Scientist: A tryptophan stands out at this site on a DUF5071 domain-containing protein from Photobacterium sp., with a proline beside it and aliphatic and charged side chains on the helices nearby. The binder is a nanobody, numbered sequentially along its chain.

The target sequence is MIPKDKYDLDAIAMLVMASDDYILENSFDLLGWLQDCNWPVFKGVINRLSPLGDLLQEDIDSILDGDDCILKANIVGHLIPSFENNHQKLYEKRLRELLKNPSDEELQEGLIDYIEILLVRIEKNT

The starting nanobody is QVQLVESGGGLVQPGGSLRLSCAASGFTFSNYDMNWYRQVPGQGLEWVTSIDDGGRLFYADSVKGRFTVSRDNPKSTVSLQMNSLKPEDTGVYYCMAFTVTPNLEYHWGQGTQVTVSS

Here is the predicted structure of the unmutated complex.
Amino acid sequence: MIPKDKYDLDAIAMLVMASDDYILENSFDLLGWLQDCNWPVFKGVINRLSPLGDLLQEDIDSILDGDDCILKANIVGHLIPSFENNHQKLYEKRLRELLKNPSDEELQEGLIDYIEILLVRIEKNT
Amino acid sequence: QVQLVESGGGLVQPGGSLRLSCAASGFTFSNYDMNWYRQVPGQGLEWVTSIDDGGRLFYADSVKGRFTVSRDNPKSTVSLQMNSLKPEDTGVYYCMAFTVTPNLEYHWGQGTQVTVSS
Repeated sequence: MIPKDKYDLDAIAMLVMASDDYILENSFDLLGWLQDCNWPVFKGVINRLSPLGDLLQEDIDSILDGDDCILKANIVGHLIPSFENNHQKLYEKRLRELLKNPSDEELQEGLIDYIEILLVRIEKNT
Repeated sequence: QVQLVESGGGLVQPGGSLRLSCAASGFTFSNYDMNWYRQVPGQGLEWVTSIDDGGRLFYADSVKGRFTVSRDNPKSTVSLQMNSLKPEDTGVYYCMAFTVTPNLEYHWGQGTQVTVSS
């Protein structure tokens, strides 16, 4: 059920019906599809993952440690804000660590701006 | 019966402009994201642009700065203004209505031909 390309809308429809266990078994690949903003696929993936925010932390932390700055920015800017408030808090410490020493590419992709917005939201909801 | 009808395609020289329109009926238009895709000859279907139900705009890198999407909810229409057209913009342009709530639904139009050639 994982999208085979960015136009695979039938796969997004099947993901809506898939079990949470199936989604979590494939979660790293699904997160990778957020690398570009092909909006219907992007929105479909975010919508399916948003209820699972407390179960995605290992995969998301792995991406935040990596070098794909576009994917990092899209996850912080669009995916994490779609989670329940208490699930967003799971990322607060990691997000503050990312602010300390941003790379030039992270600044260019707007990751720092997204982090600041999200941290304000998390603090308001605490 | 959902209908999406594209219009405004045609033949234009490189550097020219066209405005596409998509008239929608049979569903509550304001609840759907509206999308433009294109089919390039010999290639697959390519996402071009979207405007969500709240009016946020999204563009593929290849068209950013040249194309502008807009919607008119009272008239149930979405439009695509295409400026600075290039031969690689040639294709059949499809309108697509999309929502994920309460259930995933998407509906395609029949397409309108855009040809950019000298």

How do they meet?

Colleague: The binder's Asp33, Trp47, Ser50 and Phe58 gather around the target's Trp39, and Asp33 also forms a salt bridge with target Lys43. CDR3 covers the target's Pro40 and reaches its Leu9, Ile12, Val16 and Asn47. All structures and effects here come from a model's assessment of the interface, and none is measured.

Scientist: With that design as the baseline, what does p.Arg56Ile/p.Leu104Val do?

Colleague: Predicted affinity is far lower, and the model cannot place the binder reliably. In the baseline, Arg56 in CDR2 only grazes target Trp39, while Leu104 in CDR3 rests against target Ile12 and Val16. Valine may be too short there, but this candidate cannot separate the edits.

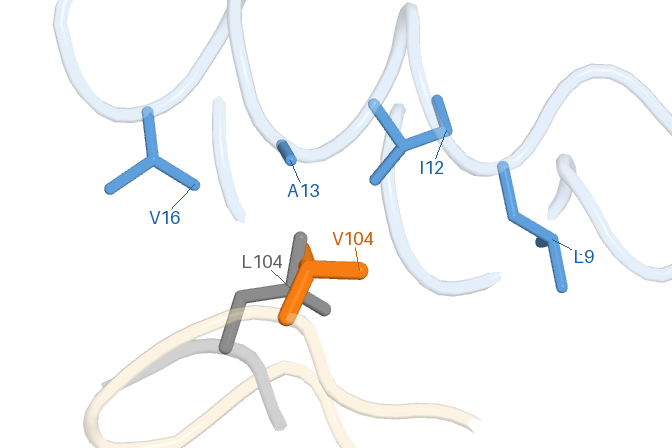
The p.Leu104Val edit near target Ile12 and Val16, with the old side chain gray, the new one orange and target residues blue. The close-ups each come from a single predicted structure, whose polar contacts are dashed; the text goes by what most predictions agree on, which may be fewer bonds.

Scientist: What about p.Asp52Asn/p.Phe58Tyr, both in CDR2?

Colleague: Computed binding goes up, and this becomes the baseline. Asp52 hardly reached target Trp39, whereas Asn52 lies against it, and Tyr58 keeps the contact phenylalanine made. A neutral amide may suit the indole's face better than a carboxylate, though either edit could be responsible.

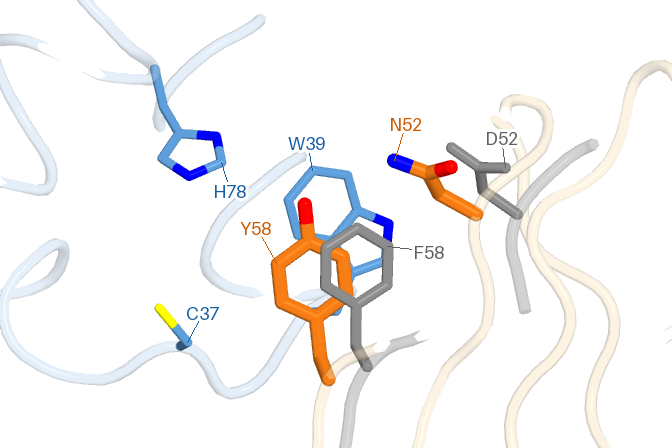
The p.Asp52Asn/p.Phe58Tyr edits with target Cys37, Trp39 and His78.

Scientist: And p.Phe98Thr in CDR3?

Colleague: Predicted affinity is higher, so the edit is carried forward. Threonine only brushes the target's Pro40 and Lys43, which the ring covered, and the binder shifts. Its Thr99 backbone gains a hydrogen bond to target Asn47, and its Leu104 reaches target Leu15 and Asn47. Some contacts are lost, but the benefit plausibly comes from this repositioning.

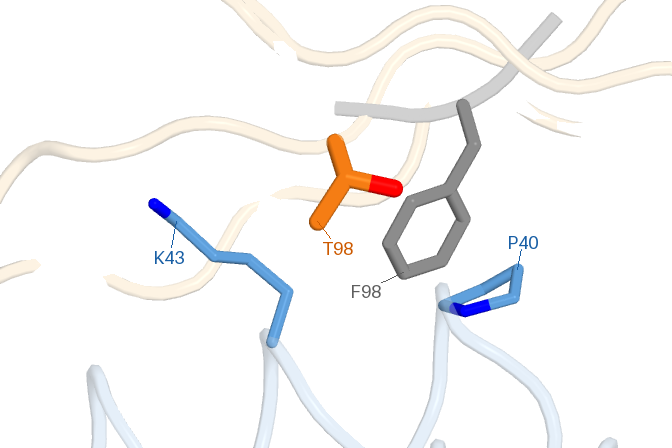
The p.Phe98Thr edit beside target Pro40 and Lys43.

Scientist: How does p.Asp53Glu/p.Thr98Phe/p.Tyr106Met compare?

Colleague: Computed binding goes down. Glu53 in CDR2 gains a salt bridge to target Lys43, and Phe98 covers the target's Ile12, Pro40 and Lys43. In CDR3, Tyr106 lay against target Ile12 and Val16 and hydrogen-bonded to the Pro40 backbone; methionine touches Leu9 and Ile12 instead. The pose moves, and the binder's Tyr37 and Thr99 also lose hydrogen bonds, which may outweigh the gains.

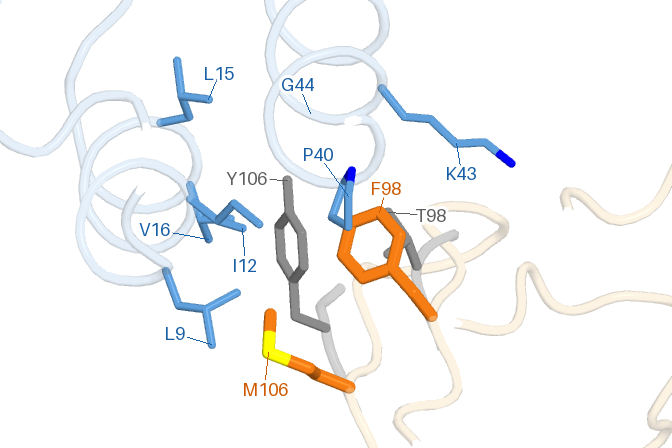
The p.Thr98Phe/p.Tyr106Met edits among target Leu9, Ile12, Val16, Pro40 and Lys43.

Scientist: What happens with p.Leu104Val alone?

Colleague: Predicted affinity is much lower, with no trustworthy placement of the binder. Baseline Leu104 spans the target's Leu15, Val16, Asn47 and Arg48. Valine is just as nonpolar in character but shorter and branched nearer the backbone, so reach and shape appear to matter.

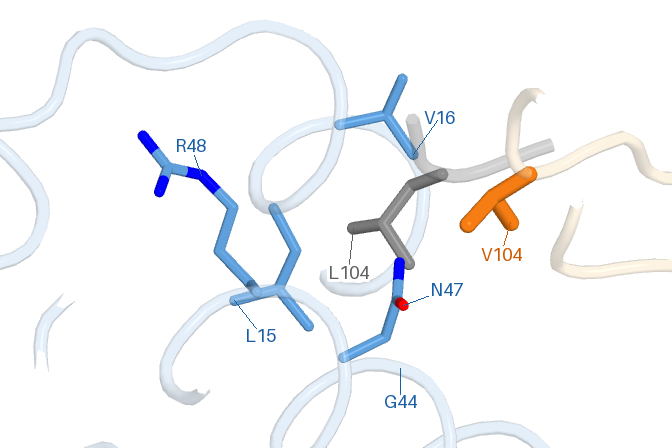
The p.Leu104Val edit near target Leu15, Val16, Asn47 and Arg48.

Scientist: And within p.Asp53Glu/p.Thr98Phe/p.Leu104Val?

Colleague: That candidate's computed binding goes down relative to the baseline. Glu53 pairs with target Lys43 and Phe98 covers Pro40 and Lys43, while Val104 moves to target Ile12 and Ala13 in a shifted pose. The binder's Tyr37 and Trp47 let go of Pro40. Valine can find contacts here, though on a different patch.

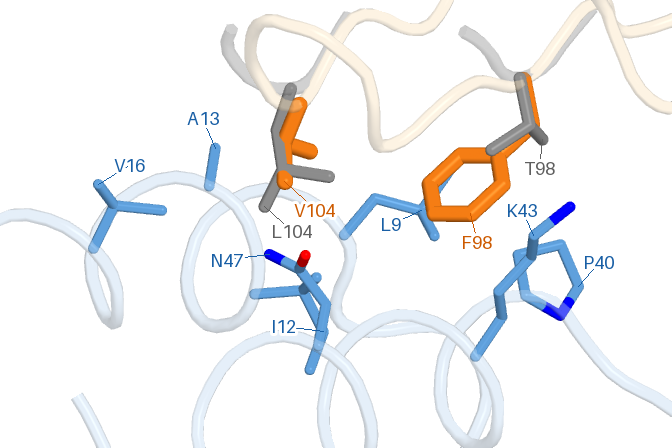
The p.Thr98Phe/p.Leu104Val edits near target Ile12, Ala13, Pro40 and Lys43, with the old binder laid onto the new pose.

Scientist: What comes of p.Asn52Trp/p.Arg56Glu/p.Val100Glu?

Colleague: A far lower predicted affinity, and no dependable pose. In the baseline, Asn52 meets target Trp39, Arg56 skims target His78, and Val100 in CDR3 leans on target Lys43. A bulky ring could crowd Trp39, and the new carboxylates could be costly to bury, but the cause is unresolved.

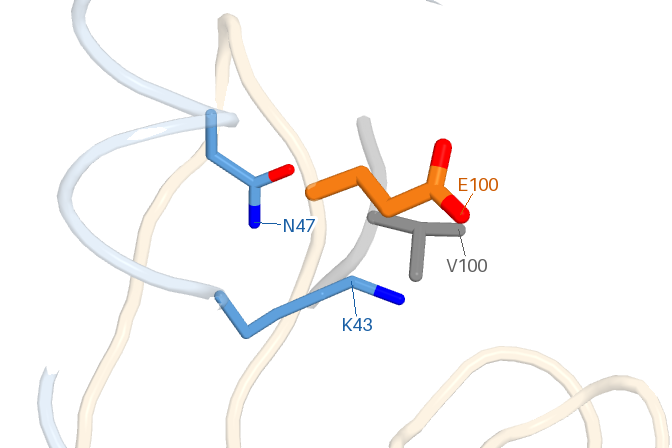
The p.Val100Glu edit near target Lys43 and Asn47.

Scientist: How does p.Asp33Phe/p.Ser50Leu/p.Asn52Val fare?

Colleague: Computed binding goes down sharply, and the complex is too uncertain to interpret. All these binder residues contact target Trp39, with Asp33 in CDR1 accepting a hydrogen bond from it. Nonpolar replacements cannot make that bond and may overfill the space, even around so hydrophobic a partner.

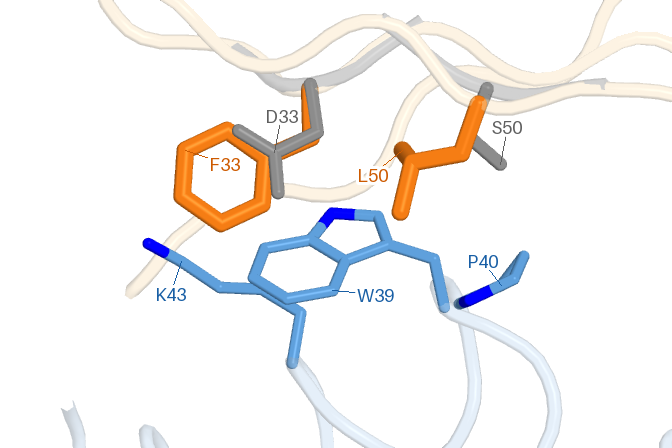
The p.Asp33Phe/p.Ser50Leu edits near target Trp39, Pro40 and Lys43, with the variant laid onto the earlier pose.

Scientist: What about p.Tyr106Met by itself?

Colleague: Predicted affinity is lower. Methionine keeps contact with target Ile12 but loses Val16 and, having no hydroxyl, the bond to the Pro40 backbone. The binder's Thr99 and Leu104 also release target Asn47. Tyrosine seems to support the arrangement that comes with Thr98.

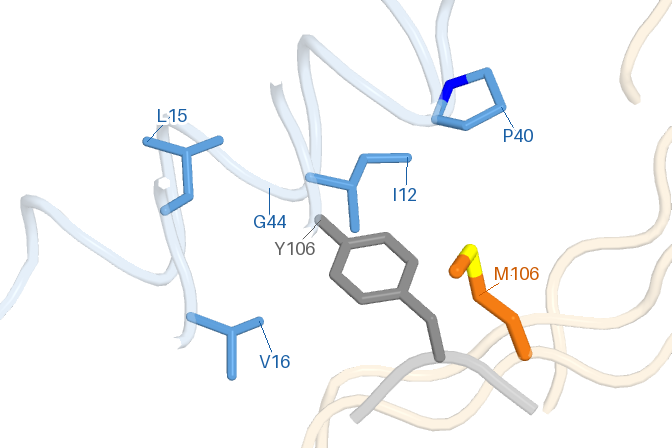
The p.Tyr106Met edit beside target Ile12, Val16 and Pro40.

Scientist: And p.Thr101Asn/p.Tyr106Arg?

Colleague: Here computed binding goes down a long way, and no convincing pose emerges. Thr101 in CDR3 is only marginally in touch with target Asn47. Arginine would put a charge where Tyr106 meets the target's nonpolar Ile12 and Val16, making it the likelier cause, though it is not isolated.

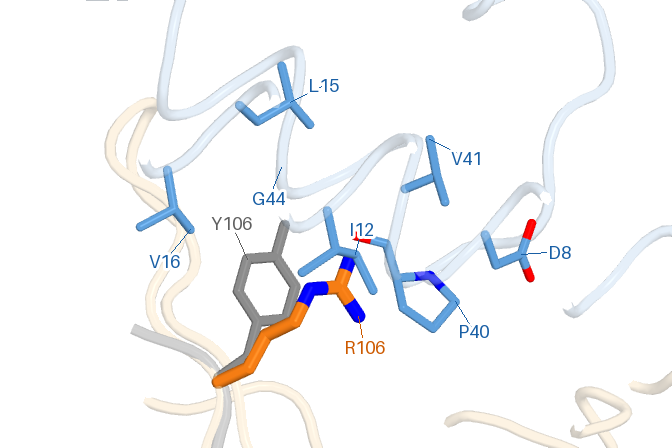
The p.Tyr106Arg edit near target Ile12, Val16 and Pro40, with the variant laid onto the earlier pose.

Scientist: What does p.Arg56Ile/p.Thr98Phe/p.Tyr106Met give?

Colleague: Predicted affinity is higher, making this the new baseline. Phe98 covers the target's Ile12, Pro40 and Lys43, Met106 lies against its Leu9 and Ile12, and the binder's Leu104 joins them at Ile12. That nonpolar cluster may repay the lost hydrogen bonds of Tyr106 and Thr99. Yet the same edits at 98 and 106 lost ground alongside Glu53 and Arg56. Ile56 has no lasting target contact, so the contacts do not fully explain the difference.

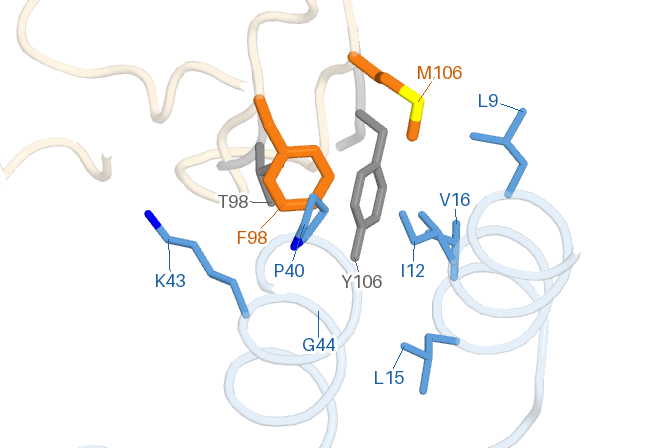
The p.Thr98Phe/p.Tyr106Met edits with target Leu9, Ile12, Val16, Pro40 and Lys43.

Scientist: From there, what does p.Phe98Leu do?

Colleague: Computed binding goes down steeply. Leucine still meets target Pro40 and Lys43 but misses Ile12, as does the binder's Met106 now, and its framework Tyr37 loses a hydrogen bond to target Asp8. The ring apparently holds this cluster together. The still smaller threonine helped earlier, but with Tyr106 and a shifted pose.

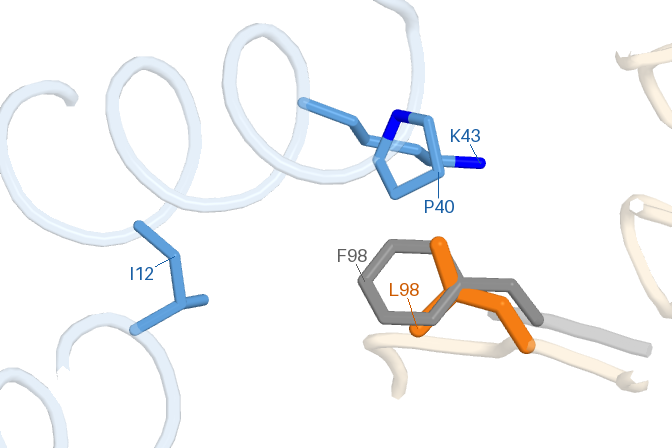
The p.Phe98Leu edit beside target Ile12, Pro40 and Lys43.

Scientist: How about p.Leu104Gly?

Colleague: Predicted affinity is far lower, and the binder's position becomes uncertain. Glycine removes the side chain covering target Ile12 and Val16 and may loosen the loop. As with valine, shortening this residue seems costly.

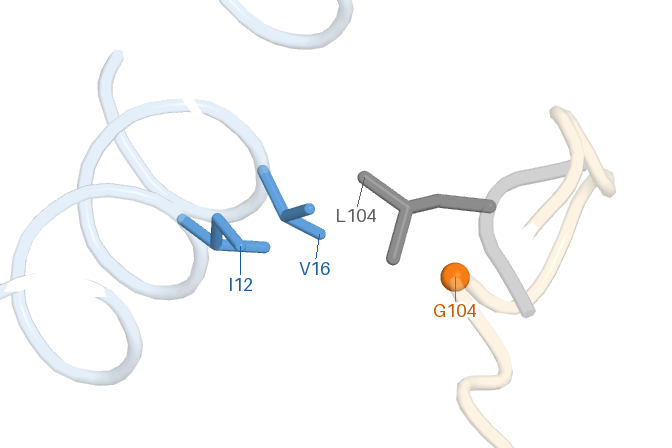
The p.Leu104Gly edit near target Ile12 and Val16, with the variant laid onto the earlier pose.

Scientist: And p.Val100Gln?

Colleague: It sends computed binding down markedly. Valine sits snugly against the target's Lys43 and Asn47, while glutamine offers only a hydrogen bond to Asn47. Water competes for such bonds, so this one probably cannot replace the close nonpolar fit.

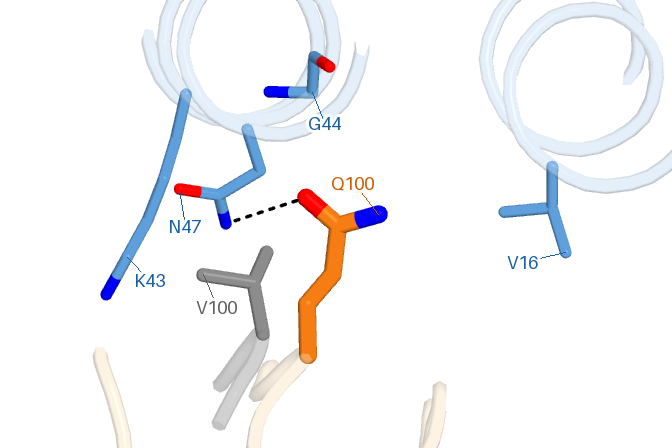
The p.Val100Gln edit beside target Lys43 and Asn47.

Scientist: What is the effect of p.Phe98Trp?

Colleague: A much lower predicted affinity. Tryptophan keeps target Ile12 and Pro40 but loses Lys43, and the binder's Asp33 no longer nestles against target Trp39. The larger ring may fit poorly, so being aromatic does not seem sufficient.

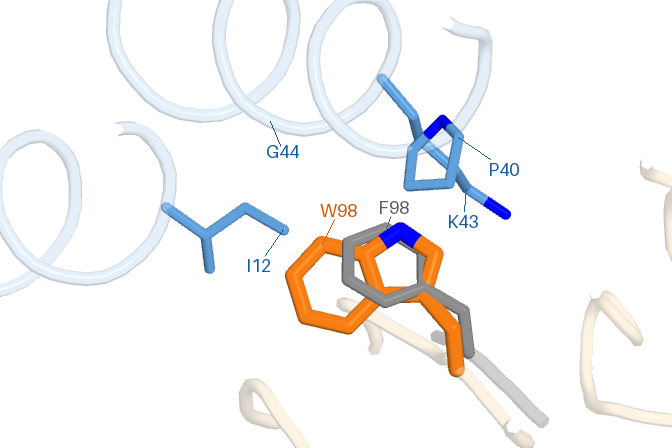
The p.Phe98Trp edit beside target Ile12, Pro40 and Lys43.

Scientist: And of p.Asp33Val?

Colleague: Computed binding goes down heavily. Aspartate hydrogen-bonds to target Trp39 and pairs with target Lys43, and valine can do neither. The binder adopts a different pose, with Val33 against target Ala18, suggesting that the carboxylate helps set its orientation.

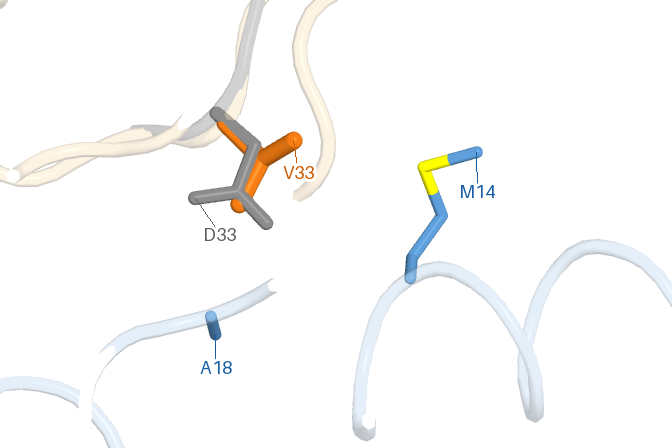
The p.Asp33Val edit near target Met14 and Ala18, with the old binder laid onto the new pose.

Scientist: How does p.Asn52Asp/p.Tyr58Phe/p.Leu104Val turn out?

Colleague: Its predicted affinity is far lower. Asp52 trades target Trp39 for a salt bridge with Lys43, Phe58 adds target Phe42 and His78, and Val104 leaves target Val16 for Leu9 and Ala13, keeping Ile12. In the shifted pose, the binder's Tyr37 loses target Asp8 and its Met96 loses Pro40. The new contacts seem not to compensate, though no single edit can be blamed.

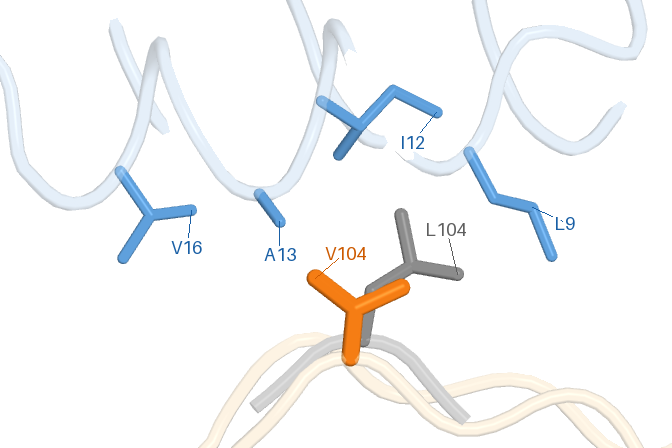
The p.Leu104Val edit near target Leu9, Ile12, Ala13 and Val16, with the old binder laid onto the new pose.

Scientist: And p.Asn52Leu/p.Tyr58Phe/p.Phe98Tyr?

Colleague: Computed binding goes down greatly, leaving no credible pose. The CDR2 edits strip polar groups from beside target Trp39, while Tyr98 brings a hydroxyl to the largely nonpolar spot by target Ile12 and Pro40. Either change could disturb the fit.

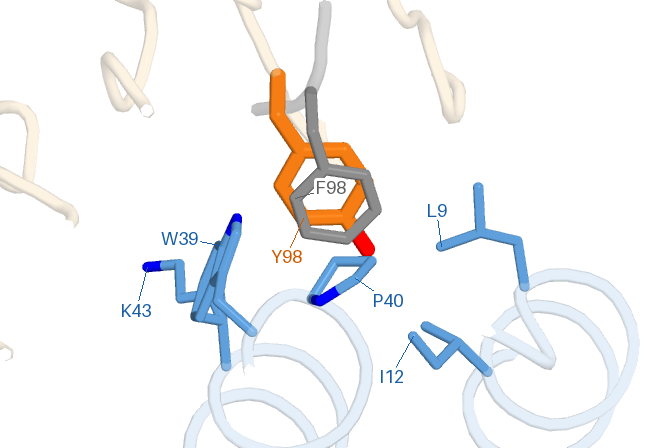
The p.Phe98Tyr edit near target Ile12, Trp39, Pro40 and Lys43.

Scientist: Which design is best overall?

Colleague: The one carrying p.Asp52Asn/p.Arg56Ile/p.Phe58Tyr/p.Tyr106Met, with Phe98 restored. Its predicted affinity is far higher than at the start, and its interface is modelled with confidence.

Its sequence is QVQLVESGGGLVQPGGSLRLSCAASGFTFSNYDMNWYRQVPGQGLEWVTSINDGGILYYADSVKGRFTVSRDNPKSTVSLQMNSLKPEDTGVYYCMAFTVTPNLEMHWGQGTQVTVSS

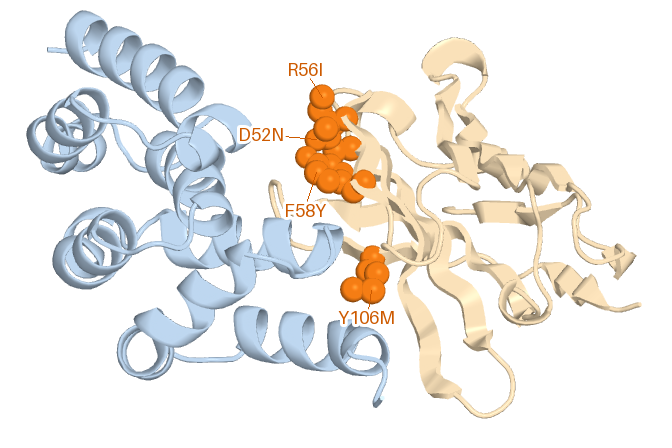
The final complex, with the target pale blue, the binder pale orange and side chains that differ from the start as orange spheres.

Scientist: So what does this target want from a binder?

Colleague: Around the target's Trp39, the predictions favor Asp33, which also pairs with target Lys43, together with small polar Ser50 and Asn52 and aromatic Tyr58. Along the target's Leu9, Ile12, Val16 and Pro40, they favor well-fitted nonpolar side chains: Phe98, Leu104 and Met106. Thr98 with Tyr106 is a less favored alternative, so those positions are best judged together. Compact Val100 suits target Lys43 and Asn47. Beside these, the binder's Met96 covers Pro40, its Tyr37 hydrogen-bonds to target Asp8, and its Leu45 forms a backbone hydrogen bond with target Lys6.

They disfavor shortening Leu104, losing the carboxylate at 33, putting glutamine at 100, or swapping Phe98 for leucine or tryptophan. Less certainly, they argue against greasy bulk around Trp39 and charge at 106. Candidates that add a salt bridge to Lys43 while shifting the pose also have lower predicted affinity, so preserving the existing fit appears to count for more.